The target is a C2 domain of extended synaptotagmin-3 from Xenopus tropicalis. The site spans several β-strands and their adjoining loops, where hydrophobic side chains lie among basic ones. The binder is an antibody Fv, and residues are numbered sequentially along each chain, not by an antibody scheme. All structures and binding outcomes described here are computed rather than measured.

Target sequence: MTGEVEVSVRYASLRRCLVVLINSCRNLIQCSSNGADPYVRIYLLPDRKWSGRKKTSVKRKTLNPQYNERFEFLVSQEEAKKRMLDVAVKNNRGFGSHERKELGKVLVDLSCDDLVKGFTKWF

Starting Fv: VH: EVQLVQSGAEVKKPGASVKVSCKASGYTLPNDYDHWVRQAPGQGLEWIGGINPNSGKTVYRRKFQGRVTMTADTSTSTVYMELSSLRSEDTAVYYCARVSYFFGRVVWGQGTLVTVSS VL: DVQVTQSPSSLSASVGDRVTITCRSSQSLYNYYDEDFLSWYLHKPGKAPQLLIYEVIVRASGVPDRFSGSGSGTDFTLTISSLQPEDFATYYCMQASKSTLTFGQGTKVEIK

Structure prediction before any mutation:
């Protein structure tokens, strides 16, 4: 494991959507002498289409980026509970760069008793 | 789960200051605030102000500006509310409450009775 | 500053009655995640406020089915479908907005 990402998740009953907050990462692997330029990319599986892809901004020259960025997925609560979030931390690099692109990946299980209450966890 | 535990009851004379602590266990999100709310005998709930326990940023209700100071100690997960120039009408139960805006929820401390009497 | 007006100030009711309390905000609720949400609390003297309803419609864990919330925009309602002996208390709506809290003035529900 190269680092951790803190993710908050809840189901917003009034808006009828799954809400995902990417809080921060910590202790990411170094990609160059200046650290890394990380961003986080998210899919709500099984959807891997470009149109369903979410990503954070890029934070430059850090192994401990702070994001606090919110994303919504239009699905029912029952459907969300059957799915997983595919959360990947990536290094923003120039075209043709030899720097490491992939910094870490986790599947976040959404099957819980009360997704409306939600949770926050480091992965 | 977030839990908030407040310091014990206080008895003060008019003109003194009181400092109430609120210790948190559990997570803090970047936009969470720890608020202070009081209830005087026979009165409704009155918001005093709030502090972001991570950044230390404060917002005070205008009525209390100049008399209230809130601070945060991240090493102990504790916020403090200090109210100065106390008067008898400041007698109340003081609550800290964590508002988690992402979750749309509030967690309350147990309350601290502050009595101001001559 | 957000202003929240609650009505009535008090009411008398019997066990089994349907009780409706309203809350009107001076500003619409649109940003449920970062800035604005509305909740309902039960408060008894000497106790911390007890959360009943959050995010306008969601019953808090352990809160009986007789409590329900509704509303949109600036107008919100707490309904108690069949009042029980333990429900005689003061009820508050609260709007959280941009790092501030605003309480309604309270509704005291008394036994008739």
């Amino acid at each position: 494991m190269t680092g951790e990402v803190e993710v908050s998740v809840r189901y917003a009953s009034l808006r009828r959507c799954l809400v995902v907050l990417i809080n921060s990462c910590r202790n990411l692997i170094q990609c160059s002498s200046n650290g890394a330029d990380p961003y986080v990319r998210i899919y709500l599986l099984p959807d891997r289409k470009w149109s369903g892809r979410k990503k954070t901004s890029v934070k430059r020259k850090t192994l401990n980026p702070q994001y606090n960025e919110r994303f919504e997925f239009l699905v029912s609560q029952e459907e969300a509970k059957k799915r997983m979030l595919d959360v990947a931390v990536k290094n923003n690099r120039g075209f043709g760069s030899h720097e490491r692109k992939e910094l870490g990946k986790v599947l976040v299980d959404l099957s819980c008793d009360d997704l409306v209450k939600g949770f926050t966890k480091w992965f | 789960e977030v839990q908030l535990v407040q310091s014990g009851a206080e008895v003060k004379k008019p003109g003194a200051s009181v400092k109430v602590s609120c210790k948190a266990s559990g997570y803090t999100l970047p936009n969470d605030y720890d608020h202070w709310v009081r209830q005087a005998p026979g009165q409704g709930l009155e918001w005093i102000g709030g502090i972001n326990p991570n950044s230390g940023k404060t917002v005070y209700r205008r009525k209390f500006q100049g008399r209230v100071t809130m601070t945060a100690d991240t090493s102990t997960s504790t916020v403090y509310m200090e109210l100065s120039s106390l008067r008898s009408e400041d007698t109340a139960v003081y609550y800290c409450a964590r508002v988690s805006y992402f979750f749309g929820r509030v967690v309350w401390g147990q309350g601290t009775l502050v009595t101001v009497s001559s | 500053d957000v202003q929240v007006t609650q009505s009535p100030s008090s009411l008398s009711a019997s066990v089994g009655d349907r009780v409706t309390i309203t809350c009107r905000s001076s500003q619409s609720l649109y940003n449920y995640y970062d800035e604005d949400f509305l909740s309902w609390y039960l408060h008894k003297p000497g106790k911390a406020p007890q959360l009943l309803i959050y995010e306008v419609i969601v019953r808090a864990s352990g809160v009986p089915d007789r409590f329900s919330g509704s509303g949109s925009g600036t107008d919100f309602t707490l309904t108690i479908s069949s009042l029980q002996p333990e429900d005689f208390a003061t009820y508050y709506c609260m709007q959280a907005s941009k790092s501030t809290l605003t309480f309604g003035q309270g509704t005291k529900v008394e036994i008739k």

In the starting model, VH Phe102 and Phe103 of CDR-H3 lie against the strands around target Arg10. VL CDR-L2 covers target Ser13, Leu14 and Val116, while VH Glu1, VL Asp34 and VL Glu55 form salt bridges with target Lys117, Arg70 and Arg10, respectively. Each step mutates the reference, meaning the best design so far.

## Step 1: VH N31Y

The VH N31Y variant is predicted to underperform the reference in binding. Asn31 in CDR-H1 only grazes target Asn68, and with tyrosine the complex cannot be modelled reliably. The larger ring may be hard to accommodate, although no contact confirms this. Asn31 stays.

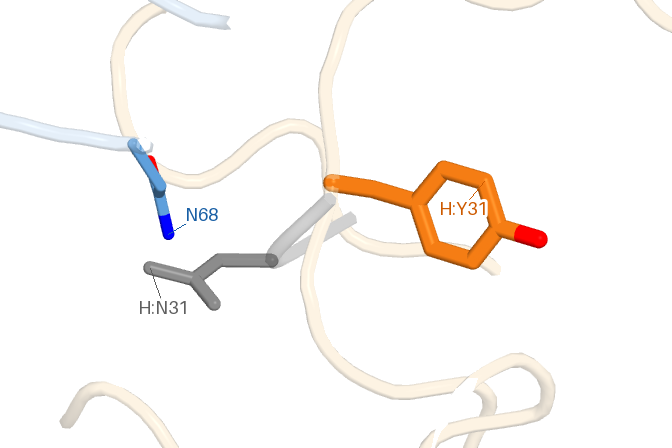
VH N31Y beside target Asn68, with the old side chain in gray, the new one in orange and the target in blue. Dashes in these pictures mark polar contacts in a single prediction; the text follows the consensus of the predictions, so the two can differ.

## Step 2: VL V58W

VL V58W leaves the Fv a far weaker predicted binder. Val58 in CDR-L2 rests against target Val116, whereas the tryptophan variant has no dependable placement on the target. An indole is plausibly too bulky for this meeting of small aliphatic groups, and valine is retained.

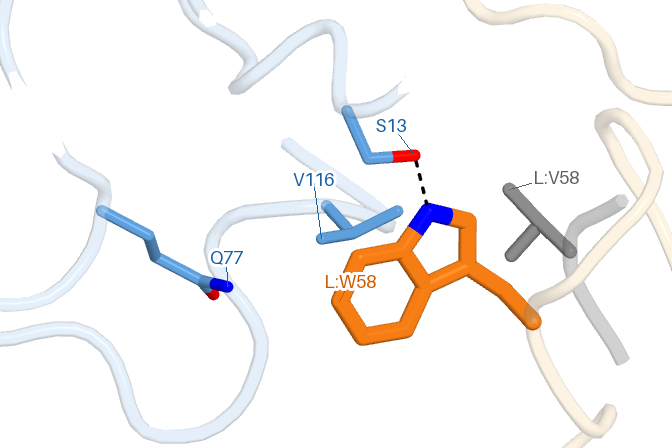
VL V58W with target Ser13, Gln77 and Val116.

## Step 3: VH F103S

Against the target, the VH F103S form is computed to perform worse than the reference. Phe103 lies against target Arg10, Gly118 and Phe119, and the binding geometry becomes uncertain with serine. A short hydroxyl side chain probably cannot cover the surface that the ring buries. The reference is unchanged.

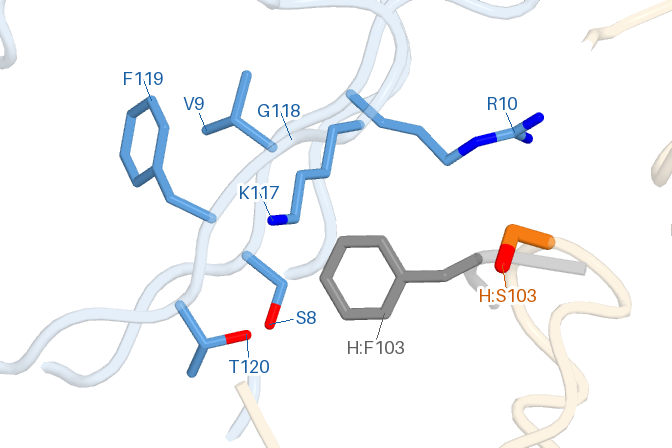
VH F103S, laid onto the reference pose, with target Ser8 to Arg10 and Lys117 to Thr120.

## Step 4: VH G104P

For the VH G104P variant, the predicted strength of binding grows. Gly104 in CDR-H3 makes no consistent contact, but proline sits against target Arg10, and nearby VH Phe102 now also reaches target Val20. Proline adds nonpolar surface and restricts the backbone, so it may steady the loop that presents both phenylalanines. The mutation is carried forward.

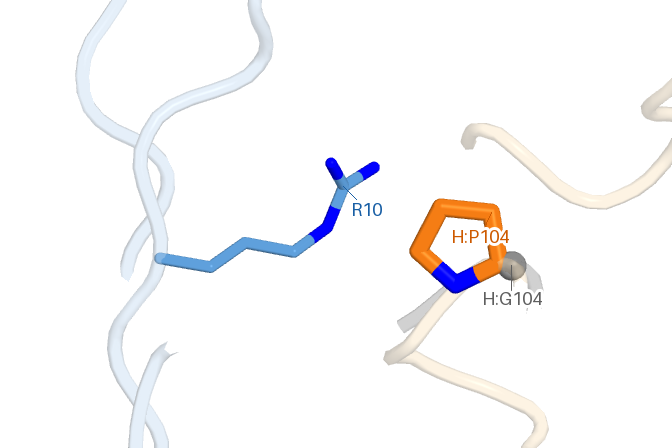
VH G104P beside target Arg10.

## Step 5: VL D34G

Given VL D34G, the variant is expected to surpass the reference in binding the target. In the current reference, Asp34 of CDR-L1 pairs with target Arg10 and Arg15. Glycine exchanges these salt bridges for a backbone hydrogen bond to Arg15, and VL Tyr33 gains a hydrogen bond to target Asn68.

Exposed salt bridges often contribute little once desolvation is paid for, and glycine's flexibility may let the loop settle more favorably. This variant becomes the reference.

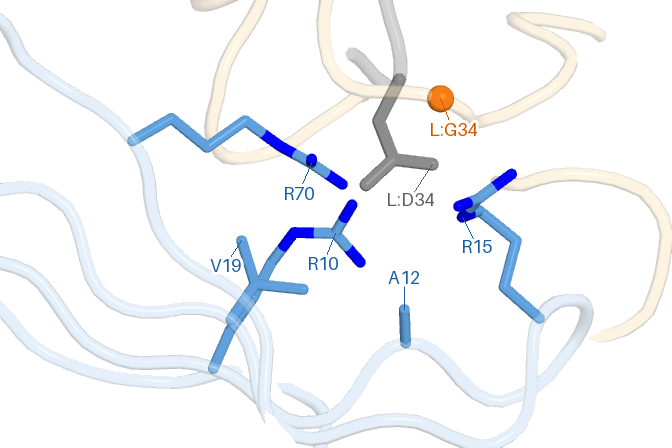
VL D34G with target Arg10, Ala12, Arg15, Val19 and Arg70.

## Step 6: VL I57P

In modelled binding, the VL I57P variant underperforms the reference. Ile57 in CDR-L2 touches target Ser13 and Leu14. Proline keeps only Leu14, and the hydrogen bond from VL Tyr33 to target Asn68 disappears. The ring's shorter reach or its backbone constraint may be responsible, and isoleucine is kept.

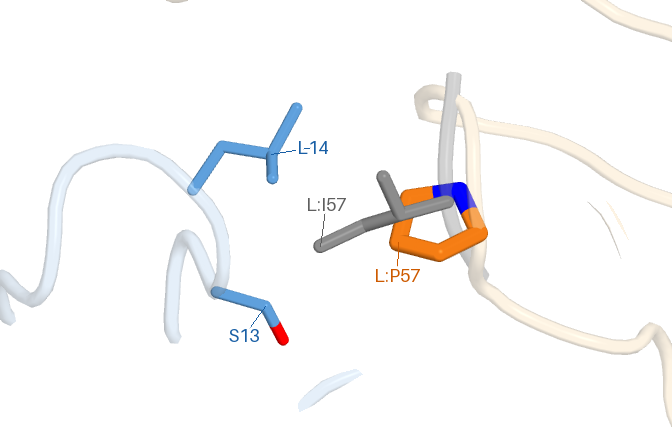
VL I57P beside target Ser13 and Leu14.

## Step 7: VH F102V

VH F102V is predicted to make the Fv a much weaker binder. Phe102 nestles against target Ser8, Val9, Arg10, Val19, Val20 and Leu21, with a backbone hydrogen bond to Arg10. The valine variant yields no trustworthy bound structure. Although hydrophobic, valine is presumably too small to span this broad patch, and it is not adopted.

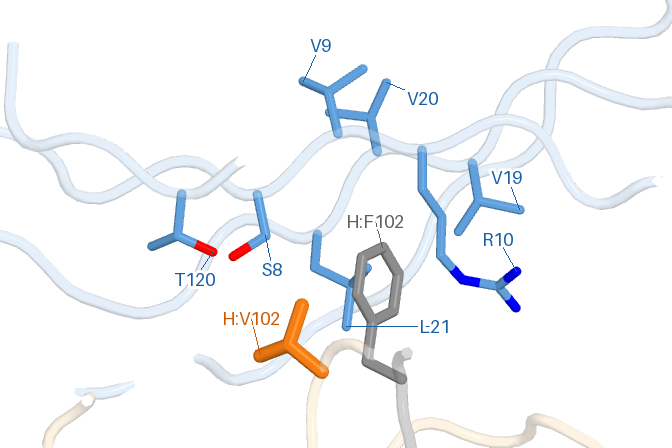
VH F102V with target Ser8 to Arg10, Val19 to Leu21 and Thr120.

## Step 8: VH F103W

The VH F103W form performs far worse than the reference in predicted binding. Phe103 now contacts target Ser8, Arg10, Gly118 and Phe119, of which tryptophan retains only Arg10 and Gly118. VH Tyr101 gains packing and a backbone hydrogen bond with target Arg70, but VH Tyr27 leaves target Thr120. The hydrogen bonds from VL Tyr33 to target Asn68 and from VL Gly34 to target Arg15 are also lost.

Such dispersed changes suggest that the larger ring shifts the whole Fv. Phenylalanine stays.

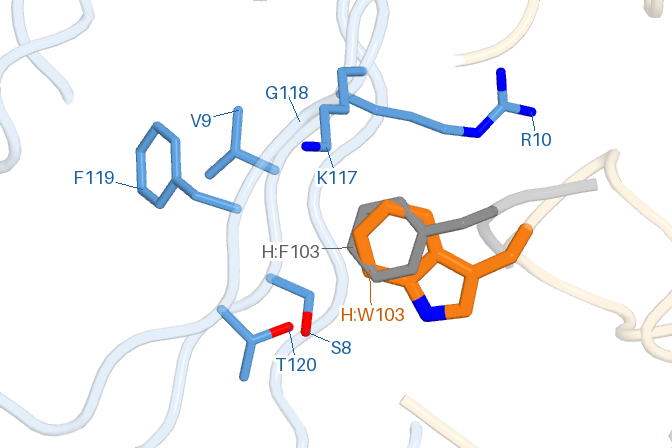
VH F103W with target Ser8 to Arg10 and Lys117 to Thr120.

## Step 9: VH F103I

With VH F103I, the computed strength of binding shrinks sharply. Isoleucine touches target Lys117 and Gly118, giving up Ser8, Arg10 and Phe119. Together with the serine and tryptophan results, this suggests that the position depends on the size and flat shape of a phenyl ring, beyond hydrophobicity alone. The reference stands.

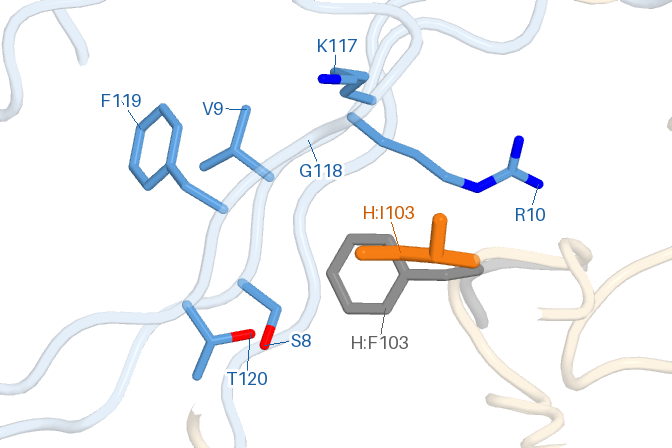
VH F103I with target Ser8 to Arg10 and Lys117 to Thr120.

## Step 10: VH F102I

Given VH F102I, binding is expected to fall far short of the reference. Isoleucine preserves the backbone hydrogen bond and the contacts with target Ser8, Arg10, Val19 and Leu21, but misses Val9 and Val20. VL Tyr33 also loses its bond to target Asn68.

New contacts from VH Tyr101 to target Leu21, and from VL Glu55 to target Ala12 and the Ser13 backbone, apparently cannot compensate for a less completely filled patch. The mutation is dropped.

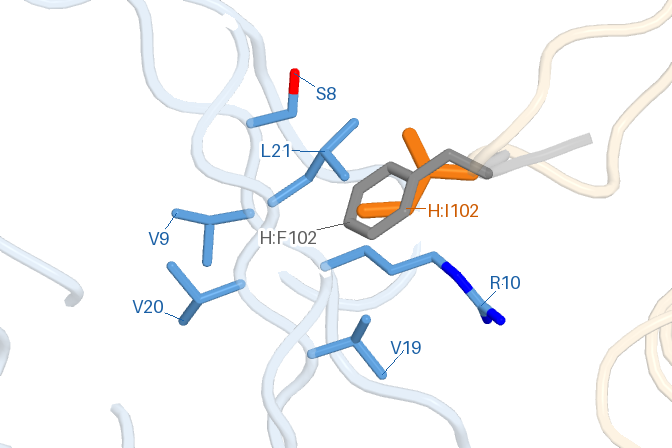
VH F102I with target Ser8 to Arg10 and Val19 to Leu21.

## Step 11: VL V58Q

The VL V58Q variant is predicted to underperform the reference by a wide margin. Val58 now only brushes target Ser13 and Val116, whereas glutamine hydrogen-bonds to Ser13 and leans on Val116. VH Phe103 gains contact with target Lys117, as do VL Tyr30 and Asn31 with target Arg15.

However, VL Glu35 loses its salt bridge to target Arg10 and its packing against Arg15, and VL Tyr33 loses a backbone hydrogen bond to target Arg70. These losses may outweigh the gains. Valine remains.

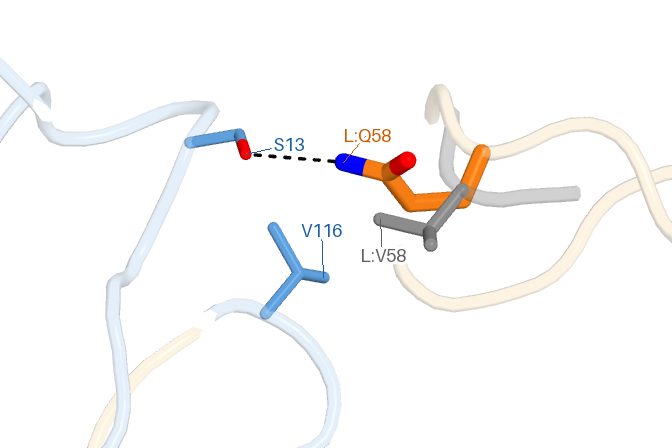
VL V58Q beside target Ser13 and Val116.

## Step 12: VH F102D

VH F102D leaves the Fv a far weaker binder in the computation. Where phenylalanine covers the strands around target Val9 and Val20, aspartate gives no reliable bound arrangement. It removes the ring and would place a charge on a largely nonpolar patch, a likely penalty despite the nearby target Arg10. Phe102 is retained.

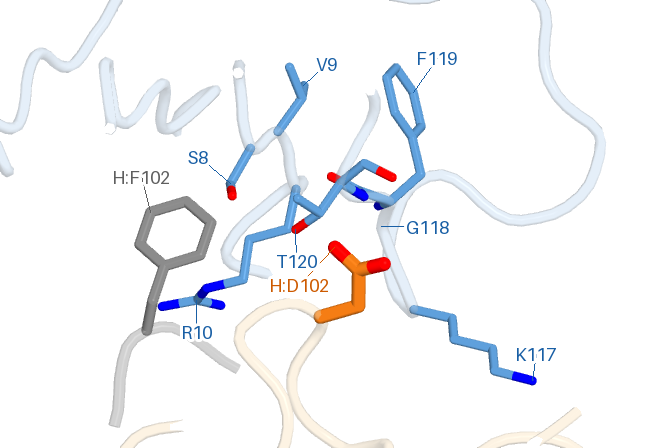
VH F102D, laid onto the reference pose, with target Ser8 to Arg10 and Lys117 to Thr120.

## Step 13: VL E35Y

Against the target, the VL E35Y form is modelled to perform much worse than the reference. Glu35 in CDR-L1 forms salt bridges with target Arg10 and Arg15 and lies along the latter. Tyrosine merely skims both, and VH Phe103 loses contact with Arg10. Negative charge thus appears important here, unlike at neighboring VL position 34. Glutamate is kept.

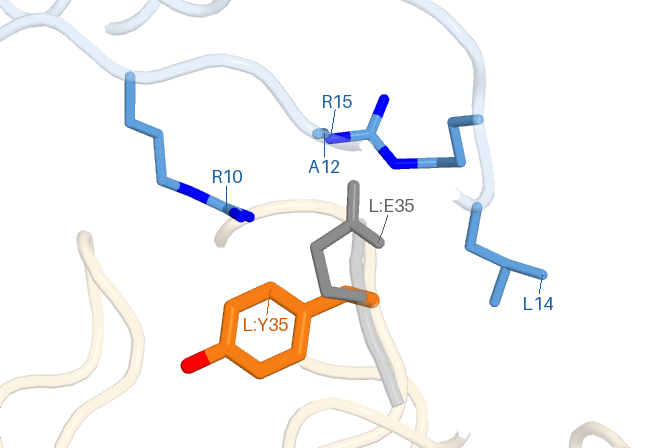
VL E35Y with target Arg10, Ala12, Leu14 and Arg15.

## Step 14: VL Y30I

For the VL Y30I variant, predicted binding strengthens. Neither residue at this CDR-L1 position holds a persistent contact with the target. VH Tyr101 takes over from VL Tyr33 in hydrogen-bonding to target Asn68. VL Tyr33 in turn replaces VL Gly34 in making a backbone hydrogen bond to target Arg15, and releases its own to target Arg70.

These exchanges do not clearly explain the gain, which may arise indirectly through loop shape. The mutation is carried forward.

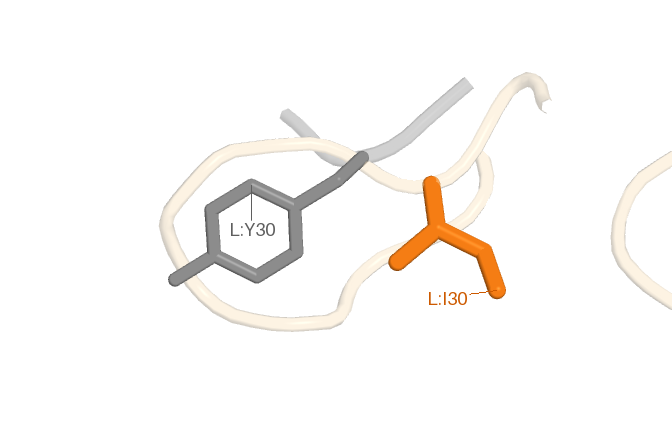
VL Y30I, with no target residue close enough to be drawn.

## The resulting design and the target's preferences

The best design overall combines VH G104P with VL Y30I/D34G. It is predicted to bind far better than the starting Fv, and its interface is modelled with confidence.

Final Fv: VH: EVQLVQSGAEVKKPGASVKVSCKASGYTLPNDYDHWVRQAPGQGLEWIGGINPNSGKTVYRRKFQGRVTMTADTSTSTVYMELSSLRSEDTAVYYCARVSYFFPRVVWGQGTLVTVSS VL: DVQVTQSPSSLSASVGDRVTITCRSSQSLINYYGEDFLSWYLHKPGKAPQLLIYEVIVRASGVPDRFSGSGSGTDFTLTISSLQPEDFATYYCMQASKSTLTFGQGTKVEIK

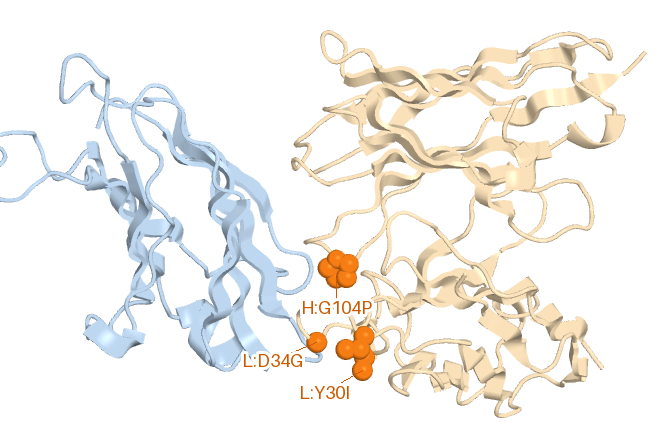
The whole final complex, with the target in pale blue, the Fv in pale orange and the side chains changed by VH G104P and VL Y30I/D34G as orange spheres.

The predictions favor an aromatic core in CDR-H3, with VH Phe102 across target Ser8 to Arg10 and Val19 to Leu21, and VH Phe103 against target Arg10, Gly118 and Phe119. Phenylalanine outranks the aliphatic and small polar replacements tried at both positions, as well as tryptophan at 103. Beside this core, proline is preferred to glycine at VH 104.

The target's arginines appear to want selectively placed acids. In the final model, VL Glu35 pairs with target Arg10 and Arg70, and VL Glu55, which is not varied, also pairs with Arg10. Yet glycine is favored over aspartate at VL 34, and just outside the interface isoleucine is favored over tyrosine at VL 30.

Over target Leu14 and Val116, the predictions favor the modest aliphatic side chains of VL Ile57 and Val58. They argue against proline at VL 57, tryptophan or glutamine at VL 58, and tyrosine at VL 35 or VH 31.